# Fitting a minibinder to a bacterial hemin receptor

The binder covers a largely helical surface of a bacterial hemin receptor, where nonpolar side chains lie among polar and charged ones. It has 79 residues and three helices.

Target sequence: MTLSTHQIDLIQSSFTSAIVASDEVAATFYARLFELDPSLRHLFKGDMYAQGIKLMQLLGVLVAGLYELESHLVPAIEGLGQRHVHYGVKPEDYGTVGQALLWALDETLGSEFTPEVRDAWTEVYGIVVQVITERVYGAQKPI

Starting binder: MTEESKKRLKRAKDAFFQDFAEDMRKFEEKYGDFEALFDADDEDEEEAEEFDRDLEELFKKYKEAGRAYVKLKKELEDQ

Predicted structure:
């Protein structure tokens, strides 16, 4: 699973637009996430405004590192996934998270969220899930 | 949109992410890797406050940069 230079440019351009409305993206994401699966609420502690800042910064790190995916992003994604296993996040929860993320970007970006932009974001999120699934969950429980 | 305008937008986008990547590298040097963004159970309140302040300052910087990008894009689309 790989990203073209064009897809990386689409993701980066749309993210630059999305950060302007970052409060709306974060709020829309969490509202959709908890609508899809209310049981996920327990994974989020503290002020939801602060959680929104952290979400948007995480996305920024991922998007900024897309040209250096294997050297920087994959190890960081593995660490993130290991912490999520510790908090009780299950592999199927990432599917729900992805649906909520794409929904929030669609709602916030509007006409800028073209089929090409959606496909690019879907591909990036798929890479994240693949790394976590294969390297973190696939490695668990040798017994 | 003209080819010149497309190149200006791409340069602005590239500069945005180049600056972001550099600032995140500095952030990681200070606090460890970026997964520290999810350390909700930090027992050191003084370090947690400094972390939150640094993160909010970084976020404010890039929110303002995003506004500049959107403004430039609108101006170039009106030509």
């Amino acid at each position: 699973m790989t990203l073209s230079t064009h897809q990386i440019d689409l993701i980066q351009s749309s993210f630059t637009s999305a950060i302007v409305a970052s409060d709306e993206v974060a709020a829309t994401f969490y509202a959709r996430l908890f609508e899809l699966d209310p049981s996920l609420r327990h994974l989020f502690k503290g002020d939801m405004y602060a959680q929104g800042i952290k979400l948007m910064q995480l996305l920024g790190v991922l998007v900024a590192g897309l040209y250096e995916l294997e050297s920087h992003l994959v190890p960081a994604i593995e660490g993130l996934g290991q912490r999520h296993v510790h908090y009780g996040v299950k592999p199927e929860d990432y599917g729900t998270v992805g649906q909520a993320l794409l929904w929030a970007l669609d709602e916030t970006l509007g006409s800028e969220f073209t089929p090409e932009v959606r496909d690019a974001w879907t591909e990036v999120y798929g890479i994240v899930v693949q790394v976590i699934t294969e390297r973190v969950y696939g490695a668990q429980k040798p017994i | 949109m003209t080819e010149e305008s497309k190149k200006r937008l791409k340069r602005a986008k590239d500069a945005f992410f180049q600056d972001f990547a550099e600032d995140m590298r500095k952030f990681e040097e200070k606090y460890g890797d970026f997964e520290a963004l999810f350390d909700a159970d930090d027992e050191d309140e003084e370090e947690a406050e400094e972390f939150d302040r640094d993160l909010e300052e970084l976020f404010k910087k890039y929110k303002e940069a995003g506004r500049a990008y959107v403004k430039l894009k609108k101006e170039l689309e009106d030509q």

All structures and outcomes here come from computation, not measurement. Each candidate is compared with the working design, the best so far, which stays unchanged unless substitutions are carried forward. Substitutions are always in the binder, and receptor residues are marked as the target's.

## The helical face and its polar edges

Is p.Lys13Arg + p.Phe17Ala + p.Glu35Leu likely to harm binding? Yes, it is predicted to. In the starting design, helix 1 places Lys13 against target Asp9 and Gln12, and Phe17 against target Gln12, Phe15, Val63 and Ala64. Glu35, on helix 2, meets target Arg83. The candidate cannot be placed reliably, so its contacts are unknown. Losing the Phe17 ring is a plausible cause, though not an isolated one.

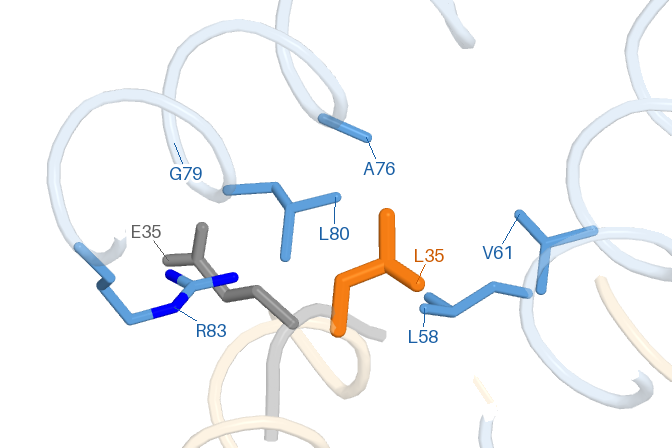
p.Glu35Leu near target Leu80 and Arg83, with the old side chain gray, the new one orange and target residues blue. Only one of the repeated predictions is pictured each time, with dashes for its possible hydrogen bonds; a bond that most other predictions lack is treated as absent in the text.

After p.Asp14Glu + p.Ala40Ile + p.Lys63Arg, how well does the binder bind? Probably less well. On helix 3, Arg63 keeps the salt bridge to target Asp23 and adds a hydrogen bond to target Ser22. Glu14 avoids the like charge of target Asp9, and loop position 40 still makes no lasting contact. Losses elsewhere may outweigh these gains, including Phe16's packing on target Thr16 and Lys13's hydrogen bond to target Gln12.

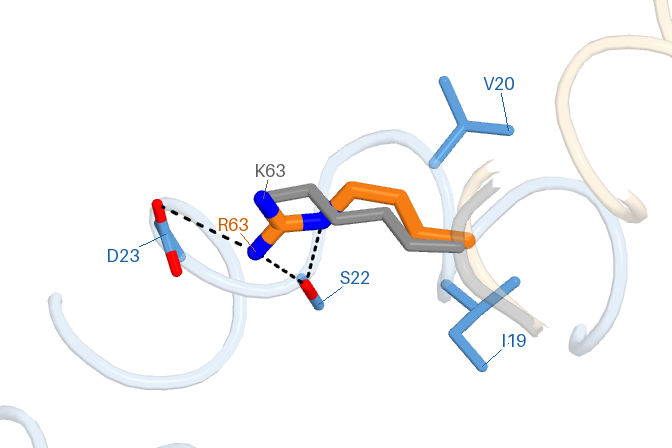
p.Lys63Arg beside target Ser22 and Asp23.

Does p.Lys13Leu match, exceed or fall short of the working design? It exceeds it in predicted binding and is carried forward. Leucine gives up the salt bridge to target Asp9 and the hydrogen bond to target Gln12, and packs on target Gln12 and Ser13. Binder Asp14 also no longer lies close to target Asp9. Exposed salt bridges compete with water, so snug packing may be worth more here.

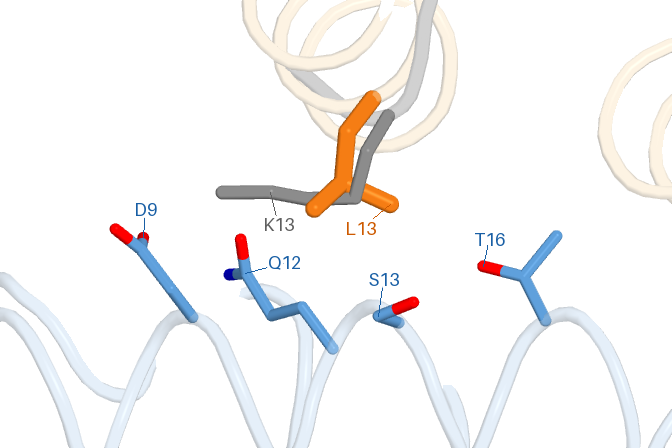
p.Lys13Leu among target Asp9, Gln12 and Ser13.

## The loop and the middle of the interface

Is p.Glu35Val + p.Asp39Phe + p.Arg67Ile a weaker or stronger partner for the target? Neither, by prediction. Val35 keeps target Leu80 but loses target Gly79 and Arg83. In the loop, Phe39 trades the working design's salt bridge with target Arg83 for packing on target His84 and Tyr87. Ile67, on helix 3, rests on target Val20 as arginine did. The gains and losses may cancel.

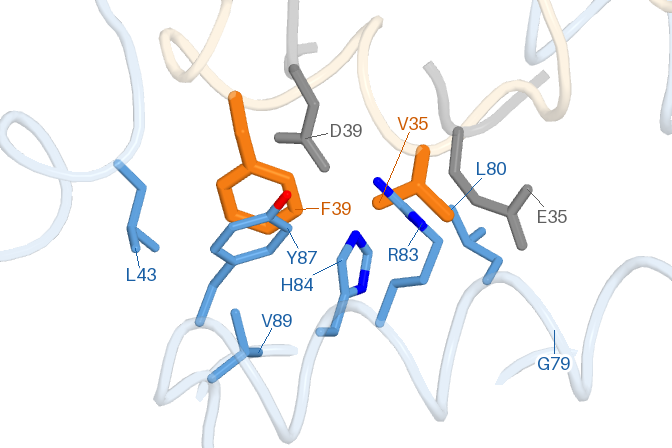
p.Glu35Val + p.Asp39Phe near target Leu80, Arg83, His84 and Tyr87, with the old binder laid onto the new pose.

Is p.Asp39Ile + p.Phe59Ala bad news for binding? No, predicted binding rises, and both are carried forward. Ile39 loses the salt bridge and finds no stable partner. On helix 3, Phe59 packed on target Ile19, Ser22, Ile53 and Met56, whereas alanine only grazes the target. Nearby, Leu55 gains packing on target Lys54, and Glu56 a hydrogen bond to target Tyr49. Removing bulk may let this helix settle, though the contacts do not clearly explain the gain.

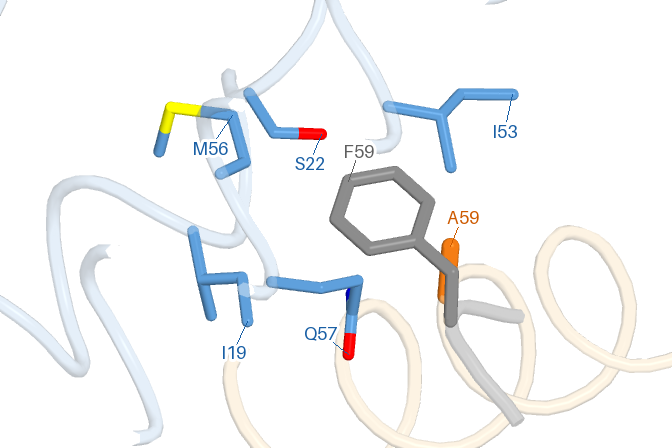
p.Phe59Ala facing target Ile19, Ile53, Met56 and Gln57.

Does p.Phe20Ser + p.Glu56Leu sacrifice binding strength? Yes, the predicted loss is large. Phe20, on helix 1, lay across target Gln57, Gly60 and Val61, and serine holds none of them. Leu56 loses the hydrogen bond to target Tyr49 and only skims target Ile53. Glycine leaves a hollow that a ring can cover, so uncovering it is a likely cost.

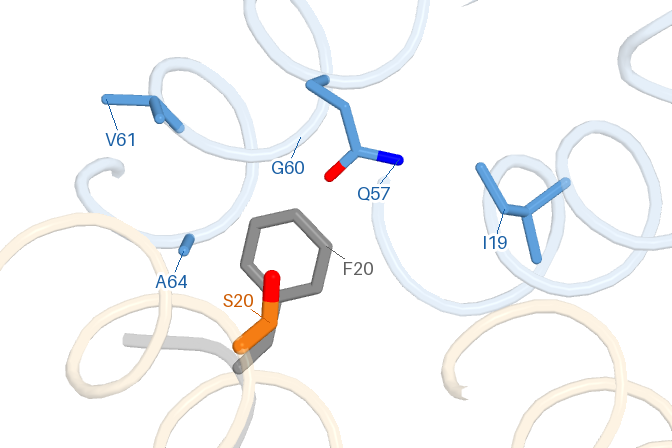
p.Phe20Ser opposite target Gln57, Gly60 and Val61.

Is p.Ile39Leu + p.Gly66Lys likely to be harmful? Yes, severely so in the prediction. No dependable pose emerges. Ile39 had no stable contact to lose, while Gly66, on helix 3, sat just within reach of target Thr16, Ile19 and Val20. A long, charged lysine may not fit that narrow, mostly nonpolar space.

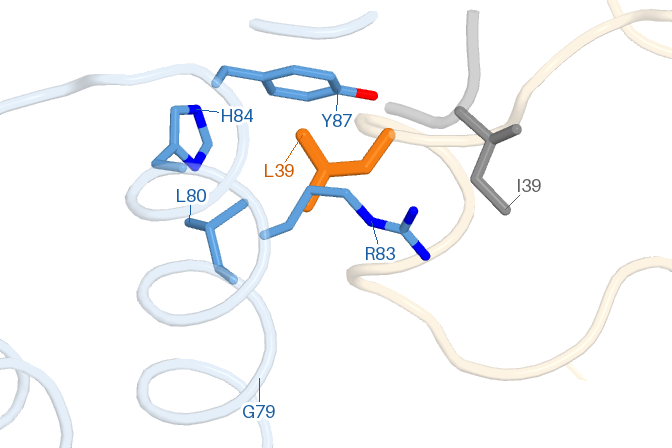
p.Ile39Leu near target Arg83, His84 and Tyr87, with the candidate laid onto the earlier design's pose.

How well does the binder bind after p.Leu13Glu + p.Glu35Pro + p.Glu56Tyr? Probably less well than before. Glu13 keeps target Ser13 but loses target Gln12, and Tyr56 keeps target Ile53 but loses the bond to target Tyr49. Pro35 touches target Lys54 instead of Leu80, while Phe38 leaves target Leu58. Proline may distort helix 2, and an acid near target Asp9 may also be costly.

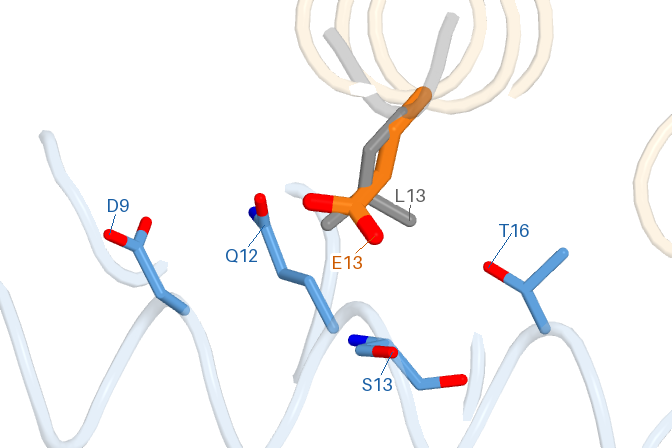
p.Leu13Glu near target Asp9, Gln12 and Ser13.

Does p.Ala40Arg retain, exceed or fall short of the working design's binding? It is predicted to retain it. Alanine brushed target Tyr87, and arginine makes no lasting contact, so this loop position seems to contribute little.

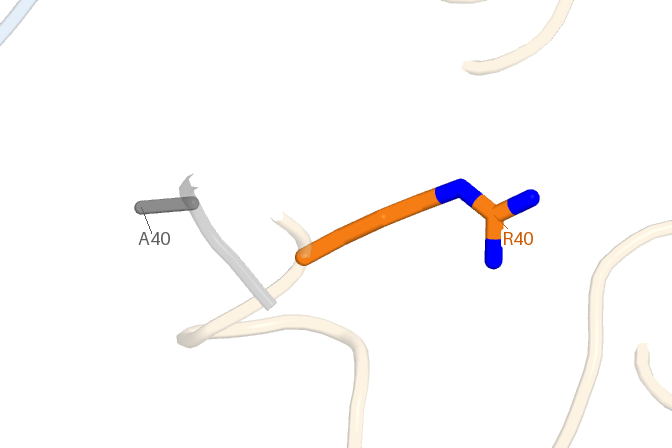
p.Ala40Arg, with no target residue close enough to be drawn.

## Helix 1 and its neighbours

Is p.Leu13Gln + p.Phe17Trp + p.Phe20Arg a weaker or stronger partner? Much weaker, the prediction suggests. Gln13 keeps its packing and adds hydrogen bonds to the target backbone. Trp17 keeps phenylalanine's partners, reaches target Ile19 and Gly60, and hydrogen-bonds to target Thr16 and the backbone of target Gln12. Arg20 bonds to target Gln57 but loses target Val61. Placing a charge on that nonpolar patch may cost more than the new bonds repay.

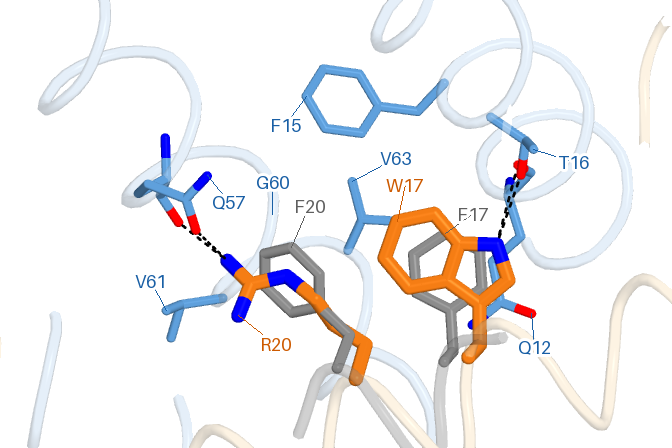
p.Phe17Trp + p.Phe20Arg against target Gln12, Thr16, Gln57, Gly60 and Val61.

Is p.Ser5Asn + p.Phe17Trp + p.Gly66Ala bad news for binding? No, modelled binding improves, and all three are carried forward. Position 5, on helix 1, stays clear of the target. Trp17 makes the same expanded contacts, now with Leu13 and Phe20 intact. Ala66 packs on target Thr16 and Ile19, which glycine hardly reached, and alanine generally stabilizes helices. Either of these last two substitutions could supply the gain.

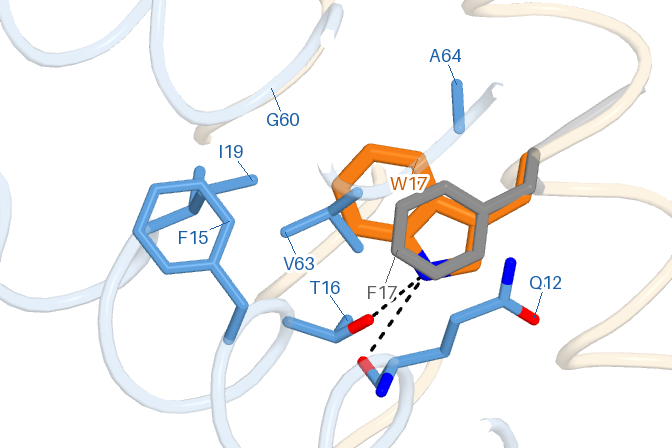
p.Phe17Trp among target Gln12, Phe15, Thr16, Ile19 and Val63.

Does p.Phe20Tyr + p.Asp42Glu give up binding strength? No, predicted strength is preserved. Tyr20 still covers target Gly60 and Val61, reaches target Ala64 and hydrogen-bonds to target Gln57. Loop position 42 has no stable partner either way. Since serine and arginine at 20 accompanied large losses, the ring seems to matter more than the hydrogen bonds.

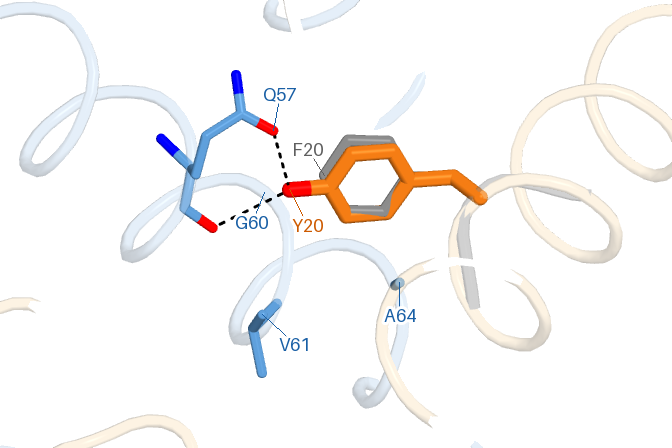
p.Phe20Tyr over target Gln57, Gly60, Val61 and Ala64.

Is p.Leu13Met + p.Phe16Leu + p.Ala59Val likely to hurt binding? Yes, it probably does. Met13 adds packing on target Asp9, and Val59 packs on target Gln57. But Leu16, on helix 1, only grazes target Thr16, where phenylalanine covered both it and target Ile19. Leu55, Glu56 and Lys63 also lose packing, so the smaller residue at 16 and a shifted helix 3 may both contribute.

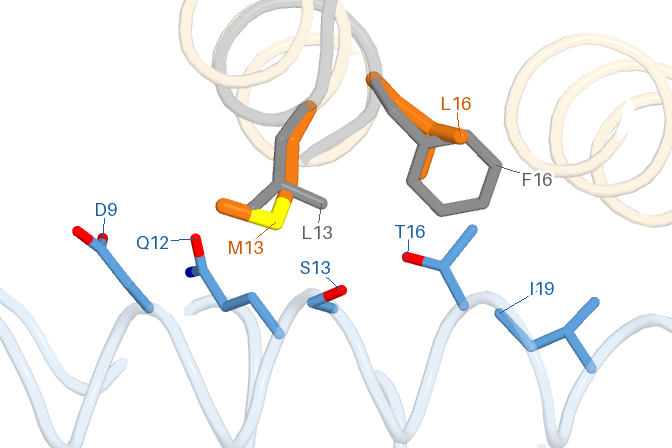
p.Leu13Met + p.Phe16Leu along target Asp9, Gln12, Ser13, Thr16 and Ile19.

After p.Trp17Met + p.Lys63Val, how well does the binder bind? Less well, by prediction. Met17 keeps much of the packing but loses target Ile19, Gly60 and tryptophan's hydrogen bonds. Val63 in the binder cannot form lysine's salt bridge to target Asp23 and hardly reaches target Val20. Either loss could explain the decline.

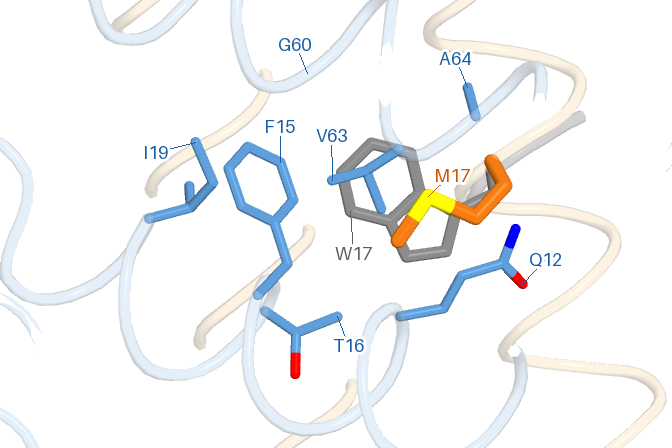
p.Trp17Met near target Gln12, Phe15, Thr16, Ile19 and Gly60.

## Across the three helices and the loop

Does p.Glu35Phe match, exceed or fall short of the working design? It is expected to match it. Glutamate packed on target Leu80 and Arg83, while the ring lies on target Leu58, Val61, Ala76 and Leu80. Neighbouring Phe34 loses target Val61, so the new ring may largely take over surface already covered.

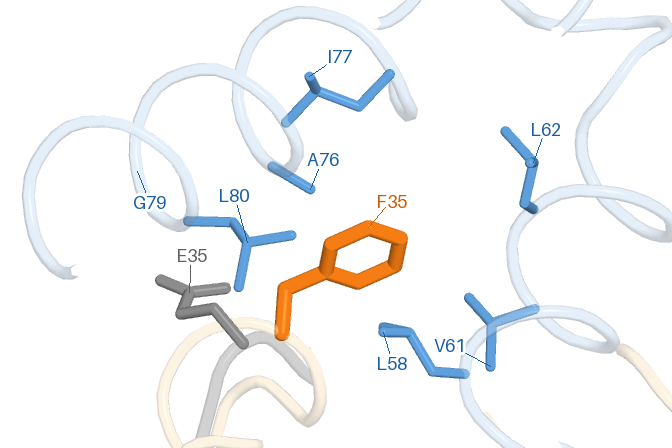
p.Glu35Phe against target Leu58, Val61, Ala76 and Leu80.

Is p.Phe16Val + p.Leu55Phe + p.Glu56Lys a weaker or stronger partner? Weaker, according to the model. Val16 loses target Thr16 and Ile19. On helix 3, Phe55 keeps target Gln57 but loses target Ile53 and Lys54, while Lys56 rests on target Ile53 as glutamate did. Shrinking position 16 again accompanies a decline, though the other substitutions may share the cost.

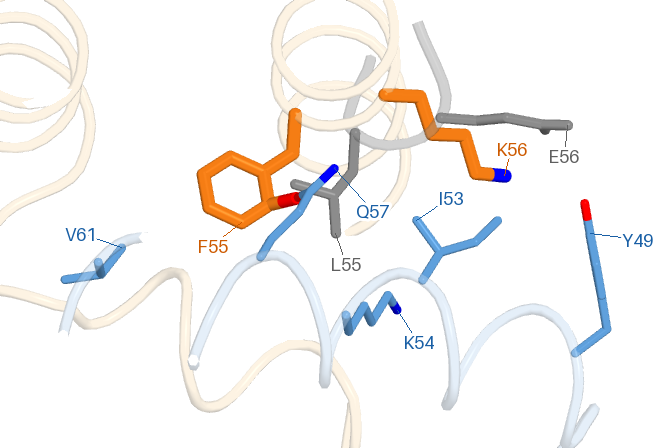
p.Leu55Phe + p.Glu56Lys beside target Ile53, Lys54 and Gln57.

Is p.Ala40Arg bad news on the present working design? No, the predicted effect is neutral. Alanine has no stable contact, whereas arginine now packs on target Leu43 and Tyr87, with hydrogen bonds involving backbone atoms at target His42 and Tyr87. The like charge of target Lys45, and Ile39's lost packing on target Arg83, may offset these gains.

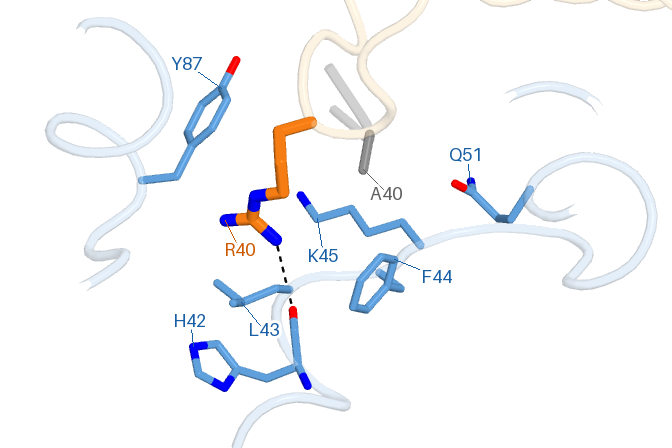
p.Ala40Arg near target His42, Leu43, Lys45 and Tyr87.

Does p.Trp17Tyr + p.Glu35Leu + p.Leu58Ile sacrifice binding strength? No, computed strength holds. Tyr17 loses target Ile19 and Gly60 but still hydrogen-bonds to target Gln12 and Thr16, suggesting that another polar aromatic can serve. Leu35 moves from target Leu80 and Arg83 to target Leu58 and Ala76. Binder position 58, on helix 3, only brushes target Gln57 in both forms.

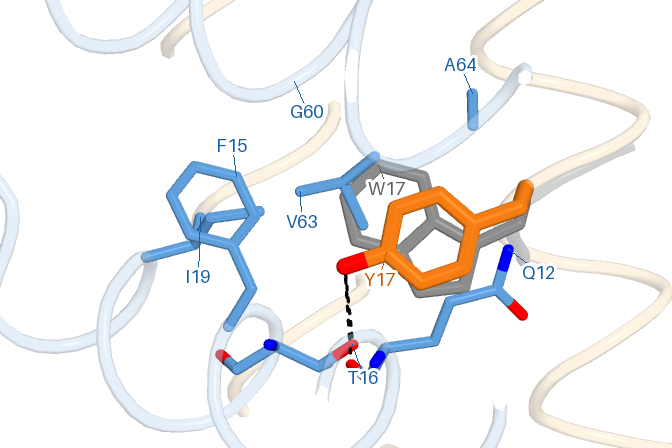
p.Trp17Tyr among target Gln12, Phe15, Thr16 and Val63.

## What this surface asks of a binder

The best design carries p.Ser5Asn + p.Lys13Leu + p.Phe17Trp + p.Asp39Ile + p.Phe59Ala + p.Gly66Ala. It has a confidently modelled interface and is predicted to bind far better than the starting design.

Final binder: MTEENKKRLKRALDAFWQDFAEDMRKFEEKYGDFEALFIADDEDEEEAEEFDRDLEELAKKYKEAARAYVKLKKELEDQ

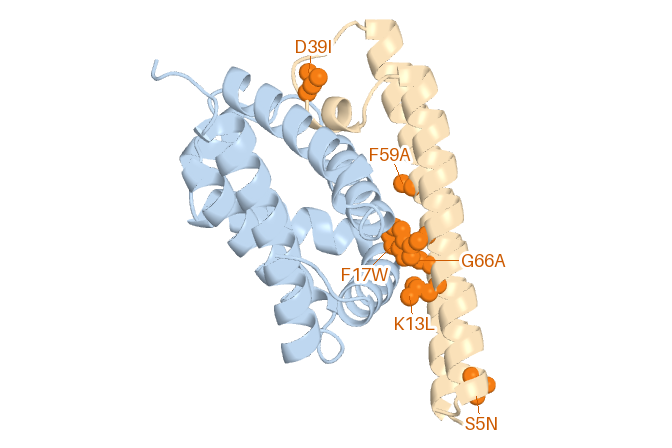
The final complex, with the target pale blue, the binder pale orange and side chains that differ from the start shown as orange spheres.

The predictions favor an aromatic face on helix 1: Phe16 on target Thr16 and Ile19, tryptophan or tyrosine at 17 between target Gln12 and Val63, and phenylalanine or tyrosine at 20 over target Gly60 and Val61. Leucine is preferred to lysine at 13, the only gain traced to a single substitution.

On helix 2, Phe34 and Phe38 cover the nonpolar patch around target Leu58, though neither was varied. On helix 3, the favored design has small alanines at 59 and 66, Leu55 against target Ile53, Lys54 and Gln57, and Lys63 paired with target Asp23. Position 35 accepts several nonpolar side chains, and added loop contacts bring no clear benefit.

With the caution that these substitutions were tried in combinations, the predictions argue against removing the rings at 16, 17 or 20, placing lysine at 66 or proline at 35, and trading nonpolar packing at 20 for extra hydrogen bonds.